# Antibody Fv substitutions against a Paenibacillaceae DUF4183 domain-containing protein

Target, the DUF4183 domain-containing protein: MLPEVNRYFYLSPTDIQLNSPVTIPATQFTNDQGQPVTEFVTLGPSSYSSLFLNGILQKSSLSRISANALTLNAMGGTIYAGTSIILEIIHFSVIMDP

Starting Fv, numbered sequentially along its heavy (H:) and light (L:) chains: VH: QVQLQESGPGLVKPSETLSLTCTVSGFSVSSYSLHWVRQAPGKGLEWLGVIRINGKTGYNTPFTSRLTISVDTSKNQFSLKLSSVTAADTAVYYCARFFQLALDHWGQGTLVTVSS VL: EIVLTQSPDFQSVTPKEKVTITCRASQSVFKFLHWYQQKPDQSPKLLIKHATELASGIPSRFSGSGSGTDFTLTINSLEAEDAATYYCQQVLGDEWTFGQGTKLEIK

In silico complex, binder last:
Amino acid sequence: MLPEVNRYFYLSPTDIQLNSPVTIPATQFTNDQGQPVTEFVTLGPSSYSSLFLNGILQKSSLSRISANALTLNAMGGTIYAGTSIILEIIHFSVIMDP
Amino acid sequence: QVQLQESGPGLVKPSETLSLTCTVSGFSVSSYSLHWVRQAPGKGLEWLGVIRINGKTGYNTPFTSRLTISVDTSKNQFSLKLSSVTAADTAVYYCARFFQLALDHWGQGTLVTVSS
Amino acid sequence: EIVLTQSPDFQSVTPKEKVTITCRASQSVFKFLHWYQQKPDQSPKLLIKHATELASGIPSRFSGSGSGTDFTLTINSLEAEDAATYYCQQVLGDEWTFGQGTKLEIK
């Protein structure tokens, strides 16, 4: 059994001020193959997501994920232009045989 | 050319299962998220649910216990099953393709009437 | 659930006039709002995506504006073929909703 891993990459072109909620549409991300993304793999009961800013794992309370968008909550501070934003969604599939 | 076409019985008895198939051409069902939307006569549009590229489904909350959406990649089709139907489920049912944040292509719709 | 309320429900309009339809969301959907046109006995057609972007093949007399909770669809110089019902739709979350629709008829 191997996990299904989906990684989505976005390089912030501008400063992002988190004094209010901010969205980044899924279509602005690229996948591991460098191809444009149409939607994120949604979370399920066997899924985890991780958000990295310049390689630093963020608290799950910073963000909410839907198939169409990454929403960053209004937690204050600035994500500076040139910040690498990586969303990783890991899904575990289990085949249950006797 | 991207095309979607709904098919299935136009009449379903109360308490039975409504079953529809969407046949697509011009794209692979495995490459896009695919949606079902319905419209009761004289009423507005109601989103039912989605089957995503990875095979996972999402359903509108009122339908979670009755709705099943599935895909058959070998036939390039996806399907809807709605169990325990009542007259309130009488509607035109549409299948639609999701691309670039929107439902960019829709089937022509098929009317399903729930009647004894 | 995010509720979308359109105004007006119905409007009788004169050709070549400007028409404005509004959509109000019960909470912010940012710009994750689309507009669809549905002519009688036809399936819906995507008109405006992401609040402001014209869909492919849509005449430039159509435009969209707004963000957050308040959105507007505008038809500059209405044509007879624009008689239809118009729906807004939000796609921010995992459960999508449509507005109740605005029906336009030609006087």

All structures and binding outcomes described here were predicted computationally rather than measured.

## L:Phe30His

In CDR-L1, L:Phe30 lay against target Pro21, Thr23 and Thr71. The predicted binding call for histidine was a large loss relative to the starting Fv, which remained the working design. The mutant could not be placed reliably, perhaps because the smaller, more polar ring covered this patch poorly.

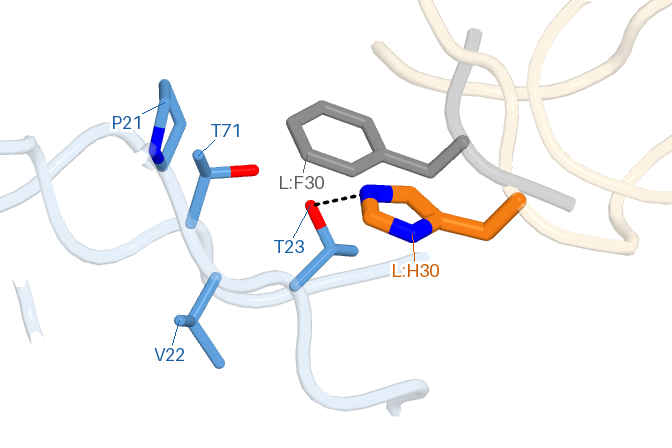
L:Phe30His, with the old side chain in gray, the new one in orange, and target Pro21, Val22, Thr23 and Thr71 in blue. Throughout, dashed lines are the polar contacts of just the one model drawn; a bond that most other predictions lack is treated as absent in the text.

## L:Phe32Val

Nearby, L:Phe32 rested on target Thr23, Pro25, Asn68 and Ala69. The valine mutant was predicted to perform far worse than the working design, and its orientation was uncertain. Valine is hydrophobic but short, and probably could not span the surface covered by the ring.

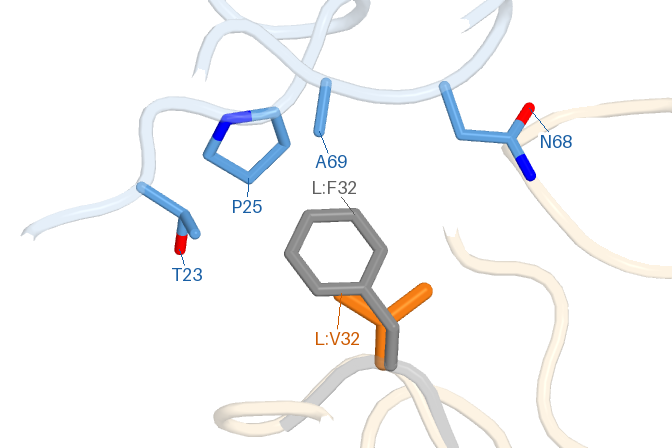
L:Phe32Val overlaid on the working design's pose, with target Thr23, Pro25, Asn68 and Ala69.

## L:Phe30Glu

Glutamate replaced the L:Phe30 ring that contacted target Pro21, Thr23 and Thr71. The computed outcome was strongly negative for binding, and no dependable complex emerged. Burying a carboxylate against these uncharged residues would likely cost hydration with little in return.

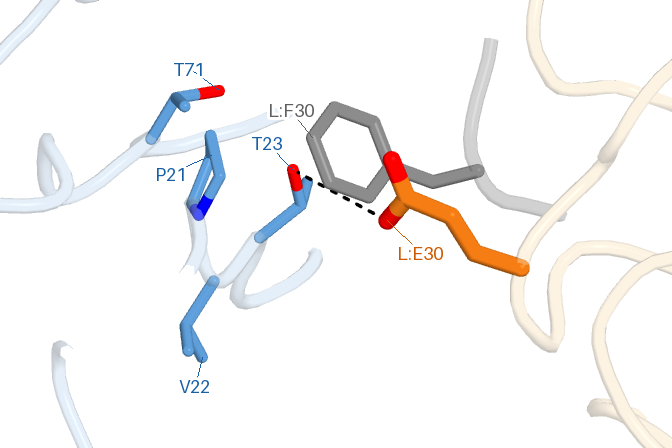
L:Phe30Glu beside target Pro21, Val22, Thr23 and Thr71.

## L:Phe30Trp

This substitution enlarged the aromatic side chain facing target Pro21, Thr23 and Thr71. According to the prediction, it probably impaired binding severely. No trustworthy placement was obtained, but the result suggested that aromatic character alone was insufficient and that the patch suited the size and shape of phenylalanine.

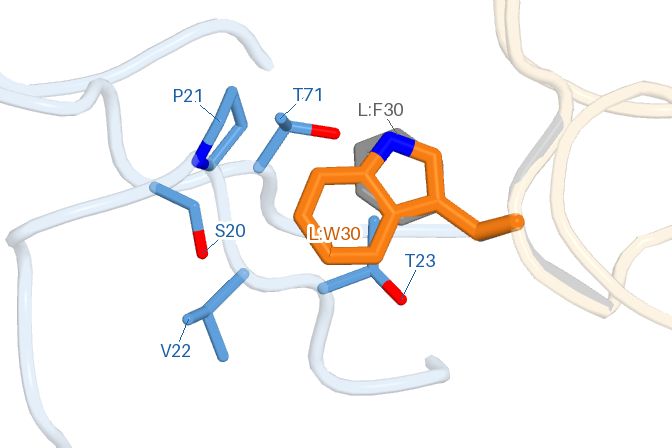
L:Phe30Trp overlaid on the working design's pose, with target Ser20, Pro21, Val22, Thr23 and Thr71.

## H:Ser33His

In CDR-H1, H:Ser33 formed a hydrogen bond with target Glu39. The modelled binding call for histidine was a large loss, with the interface left unresolved. Histidine can also donate a hydrogen bond, but its ring may not have fitted where the small hydroxyl did.

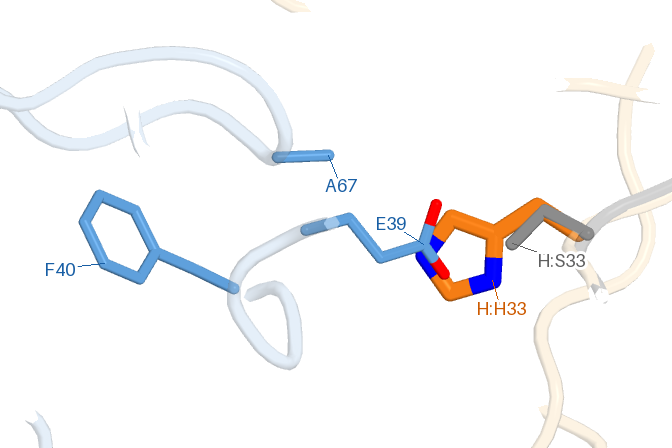
H:Ser33His overlaid on the working design's pose, with target Glu39, Phe40 and Ala67.

## L:Asp94Asn

In CDR-L3, L:Asp94 lay against target Ser66 and hydrogen-bonded to the backbone of target Ala67. The asparagine mutant was predicted to perform much worse than the working design and had no well-defined binding mode. Since the two side chains are similar in size, the charge or stronger hydrogen-bond acceptance of the carboxylate probably mattered.

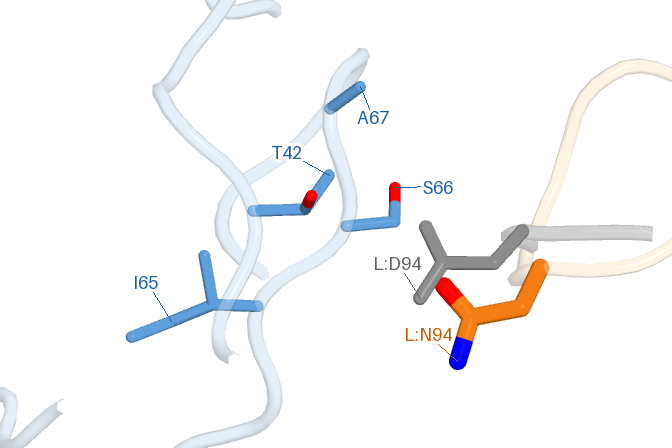
L:Asp94Asn overlaid on the working design's pose, with target Thr42, Ile65, Ser66 and Ala67.

## H:Lys56Arg

In CDR-H2, H:Lys56 leaned against target His91. The computed outcome for arginine was positive for binding, and this mutant became the working design. H:Arg56 kept the packing, hydrogen-bonded to His91 and formed a salt bridge with target Glu4, although H:Arg52 lost its hydrogen bond to target Thr42. With the charge unchanged, the benefit likely came from the longer reach and broader hydrogen bonding of the guanidinium group.

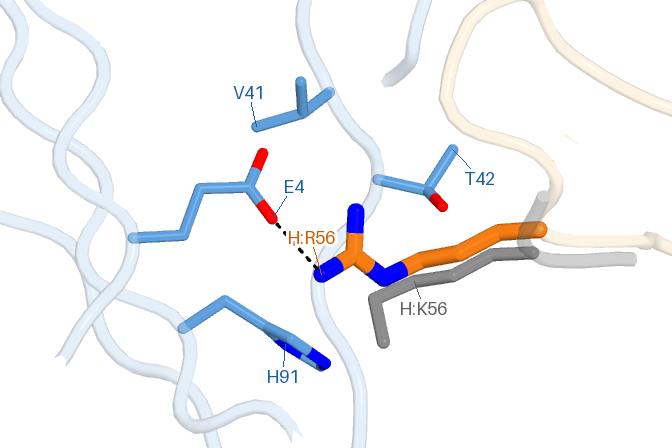
H:Lys56Arg beside target Glu4, Val41, Thr42 and His91.

## H:Phe98Gln

In CDR-H3, H:Phe98 only grazed target Thr38, Glu39 and Asn68. As modelled, glutamine probably weakened binding greatly. The mutant could not be positioned with confidence, and the sparse original contacts did not explain so large an effect.

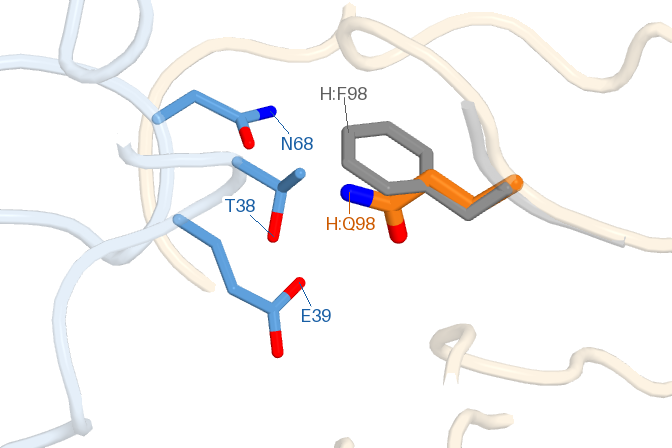
H:Phe98Gln overlaid on the working design's pose, with target Thr38, Glu39 and Asn68.

## H:Arg52Gly

In CDR-H2, H:Arg52 formed a salt bridge with target Glu39 and still rested on target Thr42. The predicted binding call for glycine was a large loss, and no reliable arrangement was found. Removing the side chain presumably sacrificed both the charge pairing and the packing, and may also have loosened the loop.

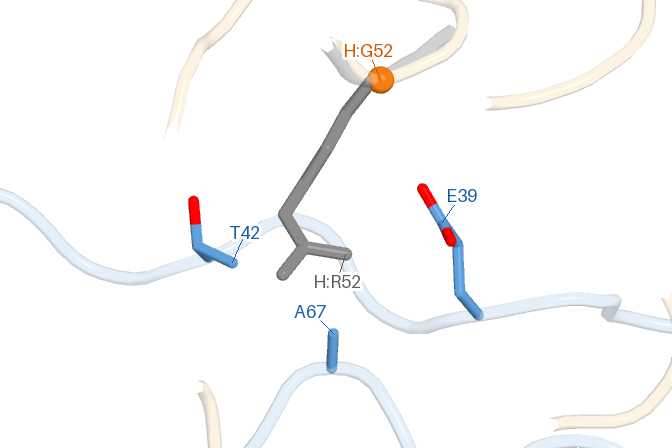
H:Arg52Gly overlaid on the working design's pose, with target Glu39, Thr42 and Ala67.

## H:Ile53Leu

The adjacent H:Ile53 made marginal contact with target Thr38 and Glu39. The leucine mutant was predicted to perform about as well as the working design, and isoleucine was retained. Leucine brushed the same residues just as lightly, suggesting that branching mattered little at this peripheral position.

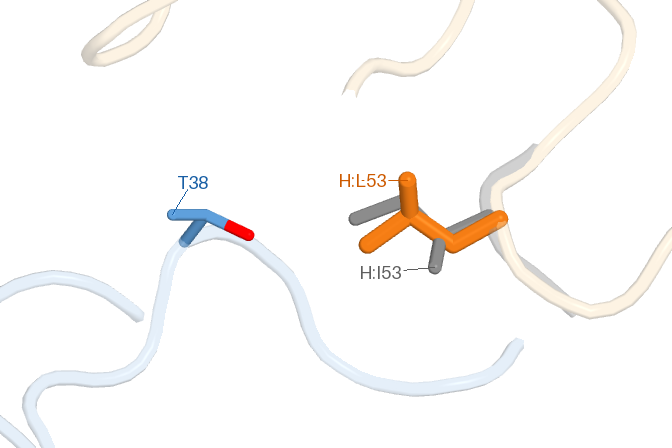
H:Ile53Leu beside target Thr38.

## H:Phe98Lys

Lysine replaced H:Phe98, which sat loosely beside target Thr38, Glu39 and Asn68. The computed outcome was favorable for binding, and the substitution was carried forward with H:Lys56Arg. H:Lys98 formed a salt bridge with target Glu39 and a hydrogen bond with target Asn68. Because neutral glutamine had fared poorly, the gain probably required a positive charge on a long side chain rather than polarity alone.

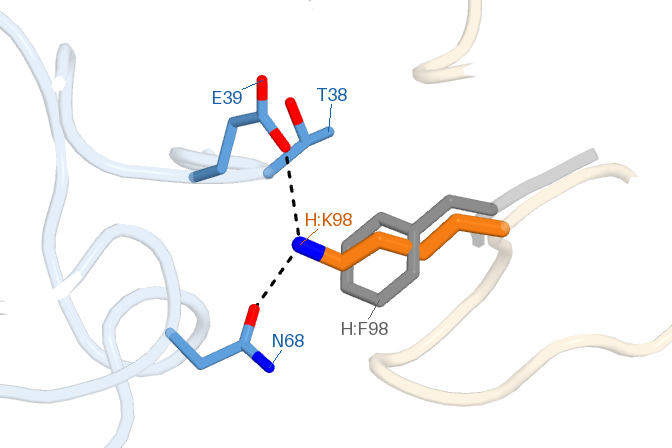
H:Phe98Lys beside target Thr38, Glu39 and Asn68.

## H:Lys98Val

Valine replaced the lysine that linked target Glu39 and Asn68. The prediction indicated that this probably impaired binding severely, and the geometry of the complex became uncertain. A short nonpolar side chain could supply neither polar interaction, which likely accounted for the loss.

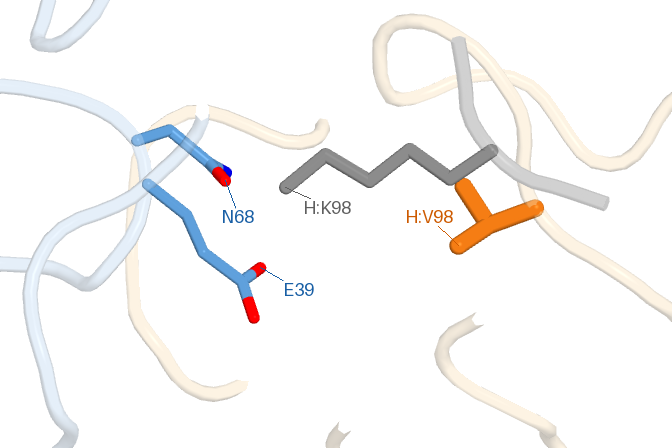
H:Lys98Val beside target Glu39 and Asn68.

## L:Gly93Asp

In CDR-L3, L:Gly93 scarcely reached target Ser66. The predicted binding call for aspartate was a gain, and it joined the working design. L:Asp93 remained just as marginal to Ser66, so direct contacts did not explain the result. Reduced loop flexibility or longer-range electrostatics may have contributed.

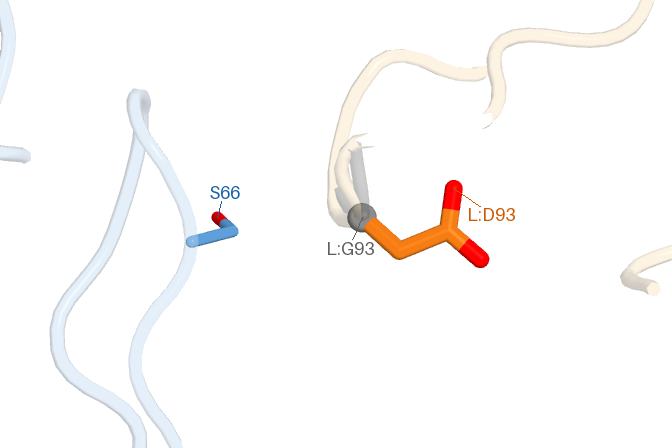
L:Gly93Asp beside target Ser66.

## H:Leu101Tyr

In CDR-H3, H:Leu101 nestled against target Thr27 and Asn68. The tyrosine mutant was predicted to perform worse than the working design and was not kept. Tyrosine preserved contact with both residues and added hydrogen bonds to the backbone and side chain of Thr27, so the contacts alone did not account for the decline. Accommodating the larger ring or dehydrating its hydroxyl may have cost more than those bonds returned.

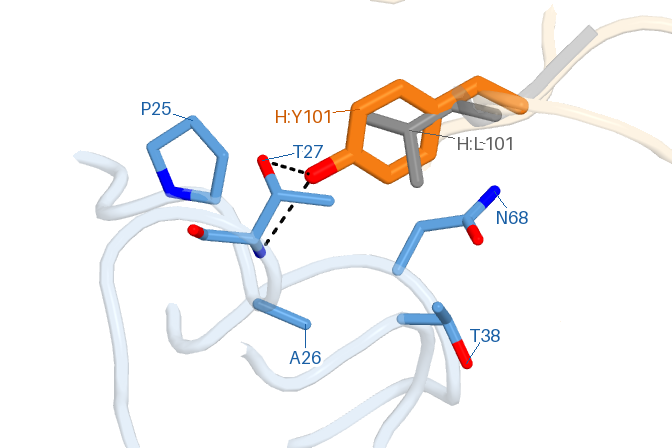
H:Leu101Tyr beside target Pro25, Ala26, Thr27, Thr38 and Asn68.

## L:Asp94Gly

Glycine replaced L:Asp94, which engaged target Ser66 and the backbone of target Ala67. The computed outcome was strongly negative for binding, with no credible placement of the Fv. Together with the asparagine result, this pointed to a need for the carboxylate, although added flexibility could also have played a part.

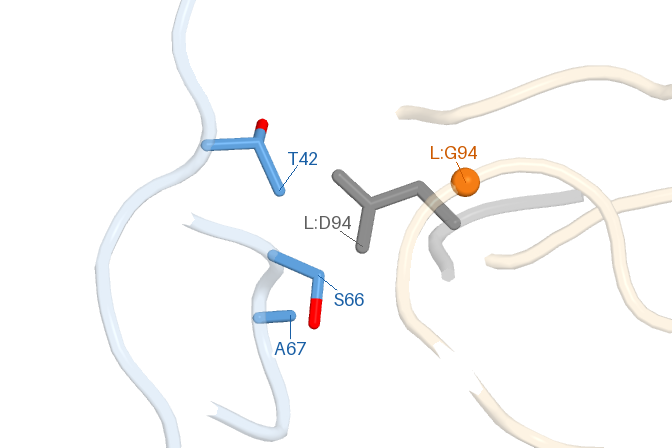
L:Asp94Gly overlaid on the working design's pose, with target Thr42, Ser66 and Ala67.

## H:Ser33Arg

Arginine replaced H:Ser33, a hydrogen-bond partner of target Glu39. As modelled, it probably reduced binding greatly, and the binding mode was left in doubt. As with histidine, bulk was a plausible cause. H:Arg52 and H:Lys98 already paired with Glu39, so another positive charge may also have been repelled.

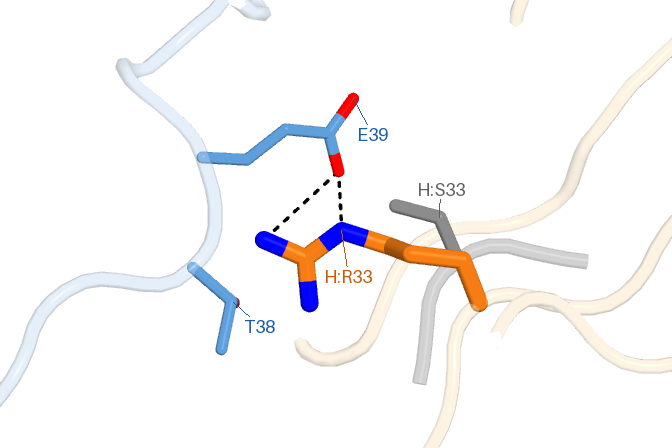
H:Ser33Arg beside target Thr38 and Glu39.

## H:Lys56Arg/H:Phe98Lys/L:Gly93Asp

The highest-ranked design combined these substitutions and was predicted to bind far better than the starting Fv. Its interface was modelled with confidence. In that model, H:Arg56 retained its salt bridge to target Glu4 and its packing against target His91, but not the hydrogen bond to His91.

Final sequence: VH: QVQLQESGPGLVKPSETLSLTCTVSGFSVSSYSLHWVRQAPGKGLEWLGVIRINGRTGYNTPFTSRLTISVDTSKNQFSLKLSSVTAADTAVYYCARKFQLALDHWGQGTLVTVSS VL: EIVLTQSPDFQSVTPKEKVTITCRASQSVFKFLHWYQQKPDQSPKLLIKHATELASGIPSRFSGSGSGTDFTLTINSLEAEDAATYYCQQVLDDEWTFGQGTKLEIK

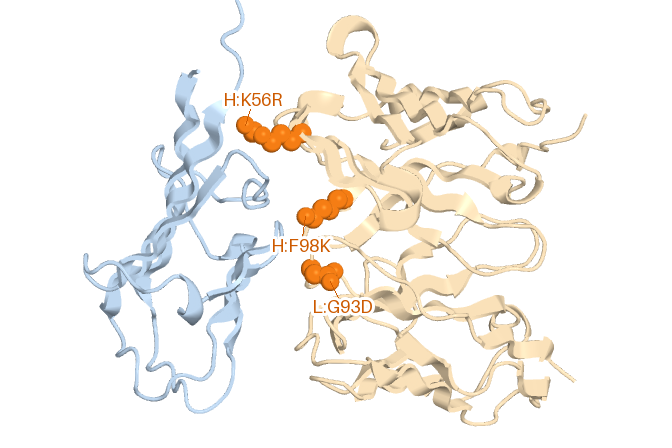
The final complex, with the target in pale blue, the Fv in pale orange and side chains differing from the start as orange spheres.

On the heavy chain, the predictions favored long, positively charged side chains placed to meet the target's glutamates: H:Arg56 at Glu4, and H:Arg52 and H:Lys98 at Glu39, supported by the small hydroxyl side chain of H:Ser33. Leucine was preferred to tyrosine at H:101, against target Thr27 and Asn68.

On the light chain, they favored phenylalanine at L:30 and L:32, covering the target surface around Pro21, Thr23 and Pro25. In CDR-L3, the backbones of L:Val91 and L:Leu92 hydrogen-bonded to target Asn68 and Ser66, respectively, while L:Asp94 engaged the backbone of target Ala67. Aspartate was also preferred to glycine at L:93, for unclear reasons.

The predictions argued against resizing the phenylalanines of CDR-L1 or making L:30 polar, enlarging H:Ser33, and removing the charge of H:Arg52, H:Lys98 or L:Asp94. Added charges and hydrogen bonds appeared to help only where the side chain carrying them also fitted.